The target was a YhbY-family RNA-binding protein from Peptoniphilus.

Target sequence: MITGKQRAELKKLSHGMRPLLQVGKNGITPALIKQVDALLEDHELVRITLLQNTAVSLEEAGRELTEALGAEFVQAIGSKLTIYRPSEENPKIVLE

Starting minibinder sequence: GMSEEEEVIEAFREVLREMRERRRRGLSTRRVRRIYRATLGMMARLGLSEAYERLEAEDREAEQ

Co-folded model of the target and the binder:
């Protein structure tokens, strides 16, 4: 569980990040969960775009992905969700 | 192509295989176990108990 200060730091680090993947009409699928897991391990901080007509709301996607993957919620604005999980193999981001 | 049910079944088969391979190599299964739990939840929501039992039996035999 990250603190509010740590989340603010992650928001700053995520500024200007391009989304790494999209959630389409099928919502949260097994393939998506596996993709996000790999991206979290590689990048630790991941931004995801929910496409128009996706099956899930931004709030639902944030809750479902963070719960399934053991990730932390960082930010949800417009159609974009940002989540964080430190790498098991190669941690890069240091939070105070 | 695949139906939602077929996709979830195949994903569950893949995660069981990956867990088995990681155990055999002495690697952590922590991340793949998260995917296992999520995929199992999807199977339950779709009422795929027969497929679940079959895949678990296949996995047990592959372990031996």
């Amino acid at each position: 569980m990250i603190t509010g200060k740590q989340r603010a730091e992650l928001k700053k680090l995520s500024h200007g990040m391009r989304p790494l993947l999209q959630v389409g009409k099928n919502g949260i699928t097994p393939a998506l969960i596996k993709q996000v897991d790999a991206l979290l391990e590689d990048h630790e901080l991941v931004r995801i775009t929910l496409l128009q007509n996706t099956a899930v709301s931004l709030e639902e996607a944030g809750r479902e992905l963070t719960e399934a993957l053991g990730a932390e919620f960082v930010q949800a604005i417009g159609s974009k969700l940002t989540i964080y999980r430190p790498s098991e193999e190669n941690p890069k981001i240091v939070l105070e | 192509g695949m139906s939602e049910e077929e996709e979830v079944i195949e994903a569950f088969r893949e995660v069981l295989r990956e867990m088995r391979e990681r155990r055999r190599r002495g690697l952590s299964t922590r991340r793949v176990r998260r995917i296992y739990r999520a995929t199992l939840g999807m199977m339950a929501r779709l009422g795929l108990s027969e497929a679940y039992e079959r895949l678990e039996a296949e996995d047990r035999e592959a372990e031996q």

All structures and binding outcomes below were predicted by computation, and none was measured.

## Mutant 1: M42R

M42R was predicted to be very harmful. Binder M42 had packed against target T29 and P30, whereas the arginine mutant could not be placed reliably on the target. A charged side chain probably suited this largely nonpolar contact poorly. The starting design remained the current lead.

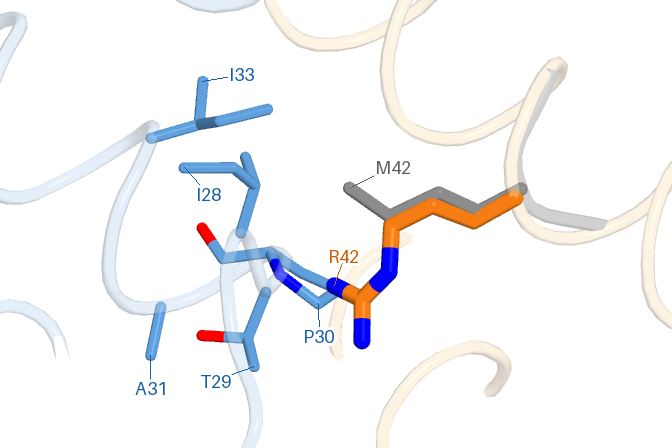
M42R, overlaid on the earlier design's pose, near target I28, T29, P30, A31 and I33, with the old side chain gray, the new one orange and target residues blue. Here and below, any dashes link polar atoms that lie close in one sampled model; some don't hold up in repeat predictions, and the text doesn't count them.

## Mutant 2: R34M

R34M gave a large predicted loss and was discarded. Binder R34 had rested on target L69 and G70, close to the like charge of target R85. Methionine removed that charge, yet the binding geometry became uncertain, suggesting that a flexible nonpolar chain was not sufficient here.

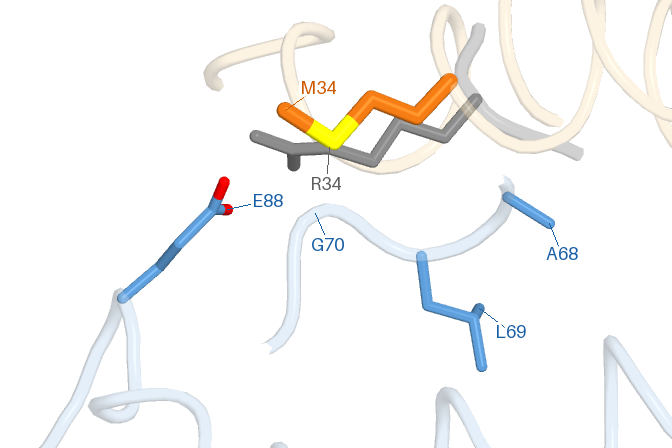
R34M with target A68, L69, G70 and E88.

## Mutant 3: V8T

The V8T mutant was expected to be a much stronger binder and became the current lead. Threonine, similar to valine in shape but more polar, still packed against target P30. Elsewhere, binder R22 replaced R30 in a salt bridge to target E88, and binder V15 reached target K34. Binder E18 approached the like-charged target D37, while binder R31 left target E41. The interface may have settled differently, but the local contact did not explain the gain.

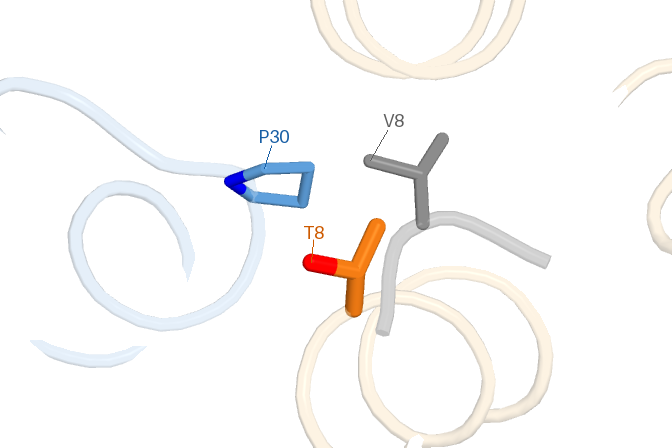
V8T beside target P30.

## Mutant 4: E18H

E18H was predicted to be strongly harmful and was not kept. Binder E18 had formed a salt bridge with target K34, despite lying near target D37. With histidine, no dependable binding arrangement emerged. Losing the attraction to the lysine may have outweighed any relief from repulsion.

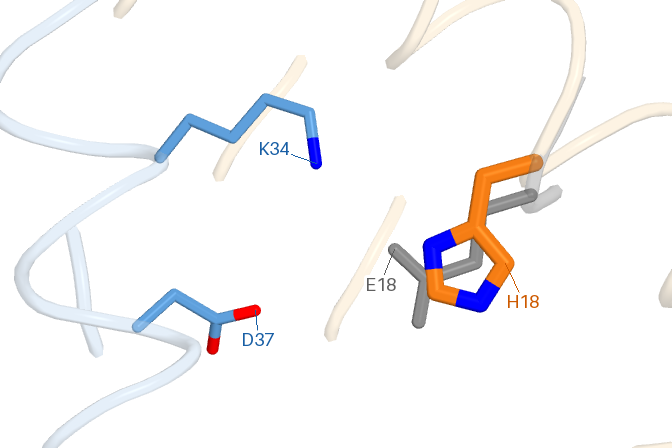
E18H with target K34 and D37.

## Mutant 5: T39L

A predicted loss followed T39L, leaving the current lead unchanged. Both side chains packed against target P30, but in the mutant binder I35 lost contact with target I33. The bulkier leucine may have disturbed the neighboring fit along the binder's second helix.

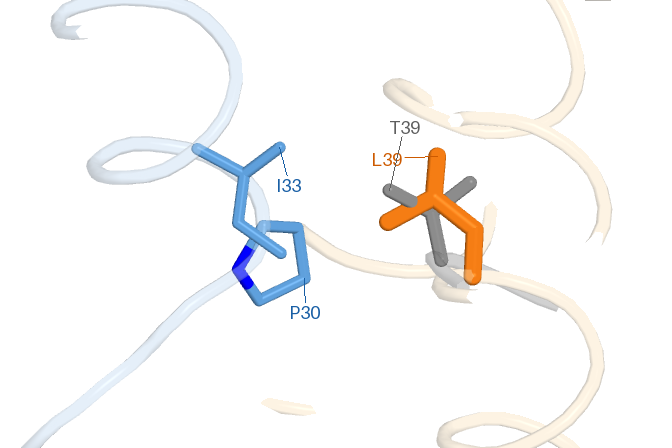
T39L with target P30 and I33.

## Mutant 6: M42R

On the V8T background, M42R was again expected to give a far weaker binder and was dropped. Binder M42 had lain against target I28, T29, P30 and I33, and arginine left the complex poorly defined. The result supported the inference that this patch disfavored a charged group.

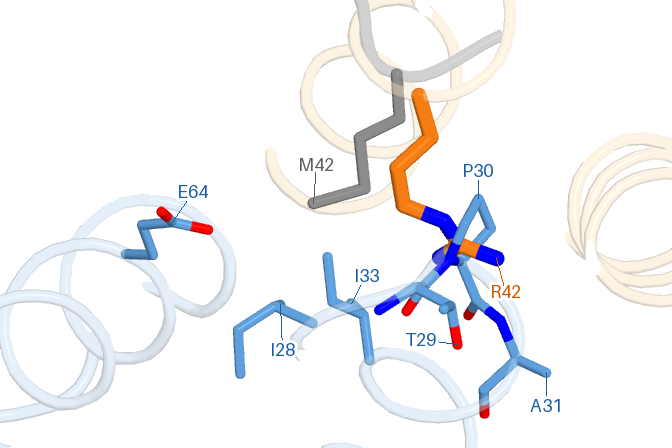
M42R, overlaid on the earlier design's pose, near target I28, T29, P30, A31, I33 and E64.

## Mutant 7: I35V

I35V produced a large predicted loss and was not retained. Binder I35 had packed against target I33, D37 and L69. Valine is only one carbon smaller, yet the mutant could not be positioned with confidence. The full reach of isoleucine was probably needed to fill this site.

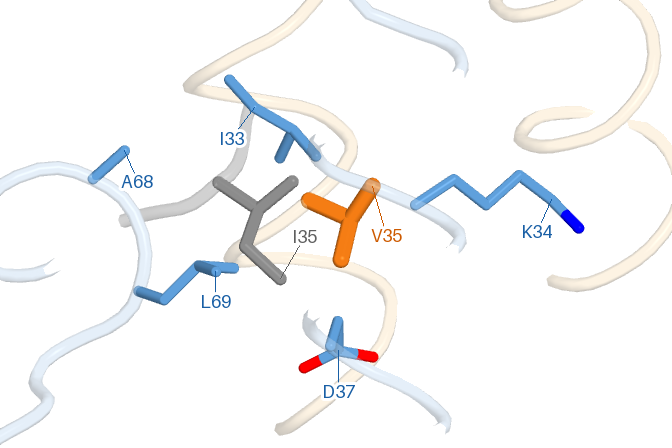
I35V with target I33, K34, D37, A68 and L69.

## Mutant 8: R34F

R34F was predicted to be helpful, and V8T/R34F became the current lead. Binder R34 had hydrogen-bonded to the backbone of target E67 and packed against A68, L69 and G70. Phenylalanine kept the L69 and G70 contacts, and binder I35 gained a backbone-to-backbone hydrogen bond with target A68. On the first helix, binder E14 took over from E18 in pairing with target K34, while binder T8 and V15 lost their contacts with target P30 and K34, respectively. A flat, rigid ring may have covered the surface around the glycine better than arginine or methionine could.

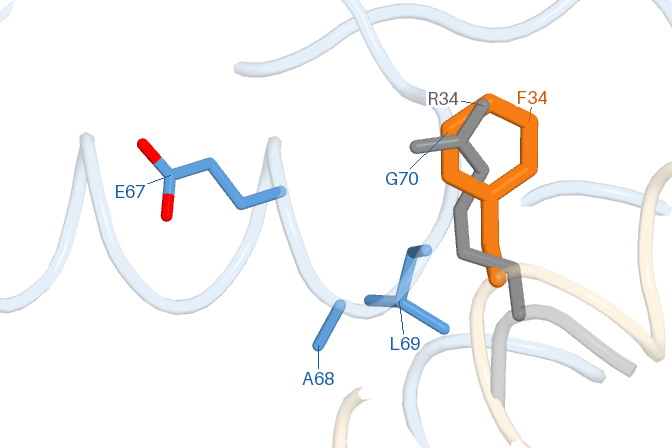
R34F with target E67, A68, L69 and G70.

## Mutant 9: E14R

E14R was predicted to be harmless but offered no gain, so E14 was kept. The salt bridge from binder E14 to target K34 gave way to packing between the arginine and that lysine. This ion pair therefore appeared dispensable, perhaps because the new packing compensated.

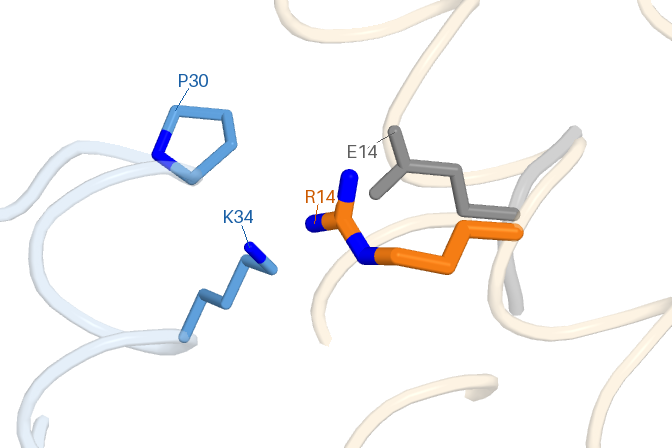
E14R with target P30 and K34.

## Mutant 10: R22Q

R22Q carried a large predicted loss and was set aside. Binder R22 had formed a salt bridge with target E88, whereas the shorter, neutral glutamine made no persistent contact. Binder I35 also lost its packing with target I33 and L69 and its hydrogen bond to A68. A new backbone hydrogen bond between binder R31 and target E88, and contact between binder M42 and target I33, apparently did not compensate. The R22 bridge may have helped hold the wider interface in register.

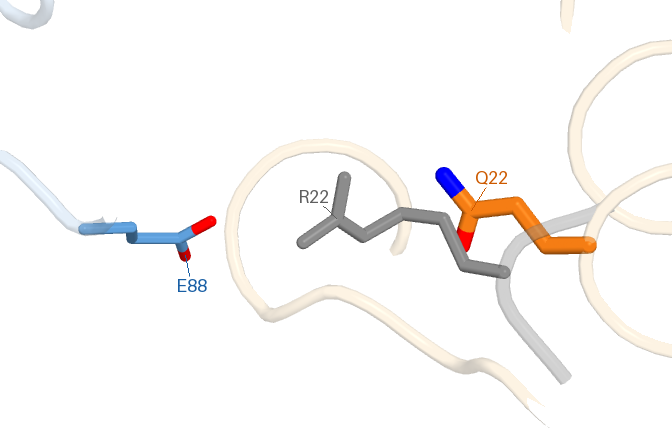
R22Q beside target E88.

## Mutant 11: A11V

Predicted binding was essentially unchanged by A11V, which was not adopted. Binder A11 had touched target P30, and valine also reached target K34. Binder E7 and T8 gained contacts with target A31 and P30, respectively, and binder E18 replaced E14 as the partner of target K34. The position seemed to have room for a larger group without profiting from it.

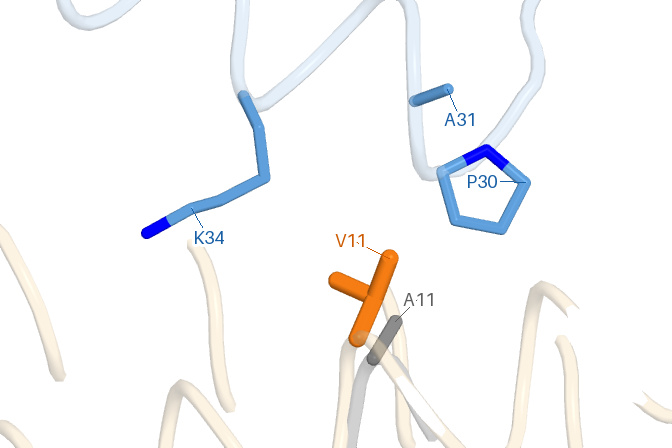
A11V with target P30, A31 and K34.

## Mutant 12: F34L

The F34L mutant was expected to bind more weakly, so F34 stayed. Binder F34 had packed against target L69 and G70, but leucine only grazed target E67, A68 and G70. Binder T8 regained target P30, and binder E18 displaced E14 at target K34 while nearing the like-charged D37. Leucine probably lacked the ring's reach and broad face.

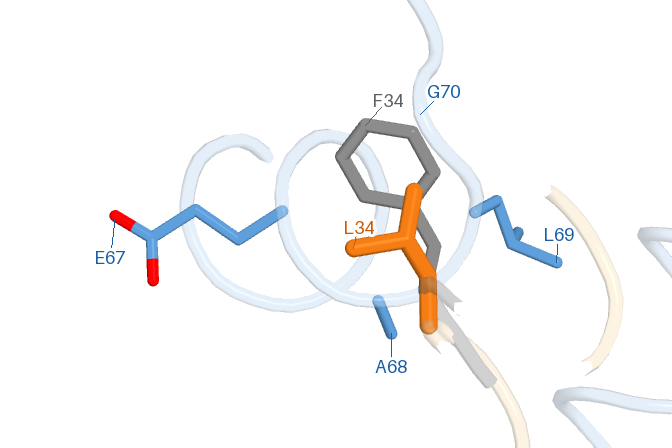
F34L with target E67, A68, L69 and G70.

## Mutant 13: R31P

R31P was predicted to be severely harmful and was discarded. Binder R31 had packed against target D37, R85 and E88, forming salt bridges to both acids despite the nearby positive charge of R85. With proline, no reliable complex was obtained. Proline could supply neither bridge and may also have distorted the second helix.

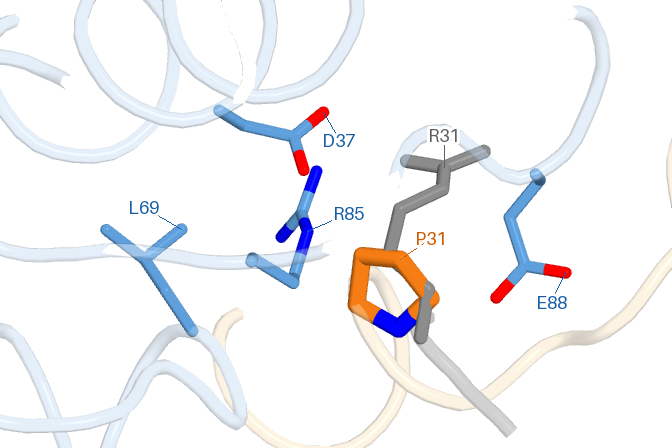
R31P with target D37, L69, R85 and E88.

## Mutant 14: F34V

With F34V the predicted loss was large, and the current lead stood. The packing of binder F34 against target L69 and G70 gave way to an uncertain placement of the whole binder. Valine, shorter than leucine and less favorable in helices, probably could not span the gap.

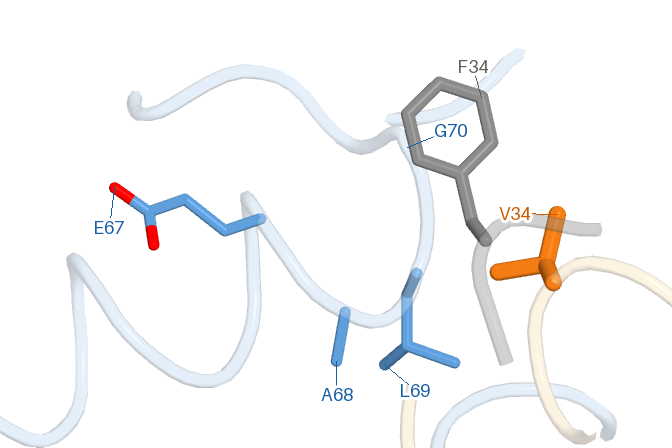
F34V with target E67, A68, L69 and G70.

## Mutant 15: E14K

E14K was expected to weaken binding and was not carried forward. In place of the salt bridge made by binder E14, it put a positive charge close to target K34. Repulsion alone was an incomplete explanation, since arginine had been tolerated. Arginine's packing and more diffuse charge may have softened a penalty that lysine incurred.

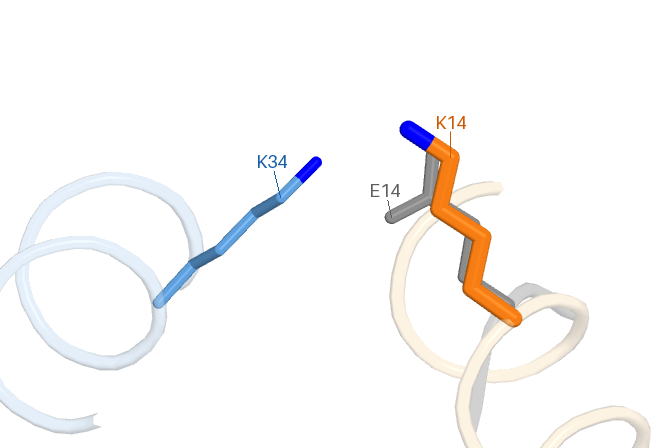
E14K beside target K34.

## Mutant 16: R31H

R31H led to a large predicted loss and was not kept. Histidine packed against and hydrogen-bonded to target R85 and E88, but lacked the salt bridges that binder R31 had made to target D37 and E88. Because proline had also fared poorly, the site appeared to need a long, positively charged side chain.

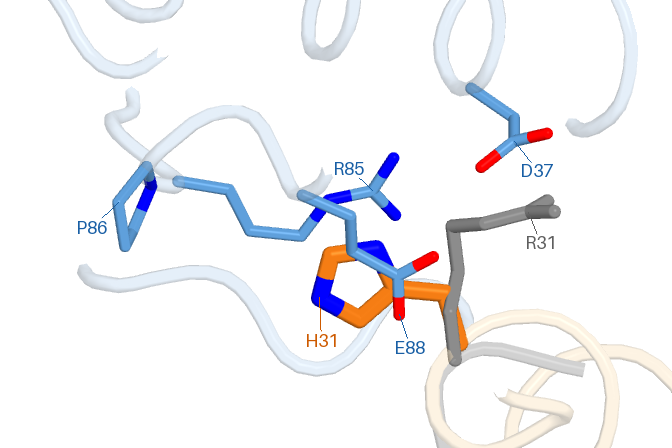
R31H with target D37, R85, P86 and E88.

## Final design and target preferences

The best design was V8T/R34F. It had a confidently modelled interface and was predicted to bind far more strongly than the starting design.

Final sequence: GMSEEEETIEAFREVLREMRERRRRGLSTRRVRFIYRATLGMMARLGLSEAYERLEAEDREAEQ

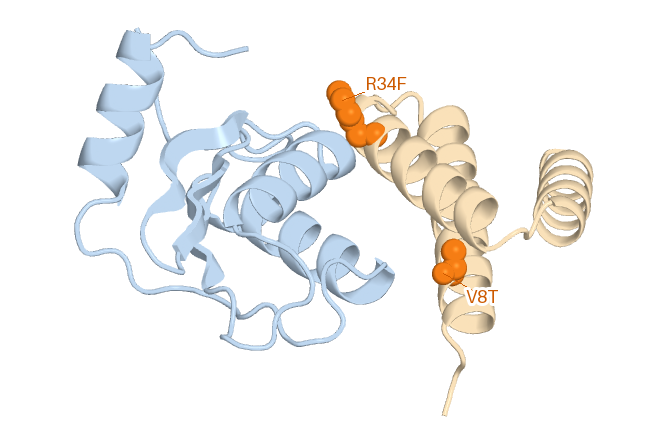
The final complex, with the target pale blue, the binder pale orange and the side chains changed by V8T/R34F as orange spheres.

The predictions favored a binder that combined close nonpolar packing with arginines directed at the target's acids. On the second helix, they favored an aromatic ring at position 34 over target L69 and G70, isoleucine at 35 against target I33, D37 and L69, and methionine at 42 on target P30, with binder A38 resting on target A68. Binder R31 bridged target D37 and E88, and binder R22 reached E88 from the first helix. Threonine was preferred to valine at position 8, although it made no steady contact in the final design. There was more latitude near target P30 and K34, where binder position 11 accepted alanine or valine and position 14 accepted glutamate or arginine.

The predictions disfavored replacing binder R22 or R31 with the uncharged residues tried, shortening I35, or placing methionine, leucine or valine at 34. They also argued against arginine at 42, leucine at 39, lysine at 14 and, on the V8T background, histidine at 18.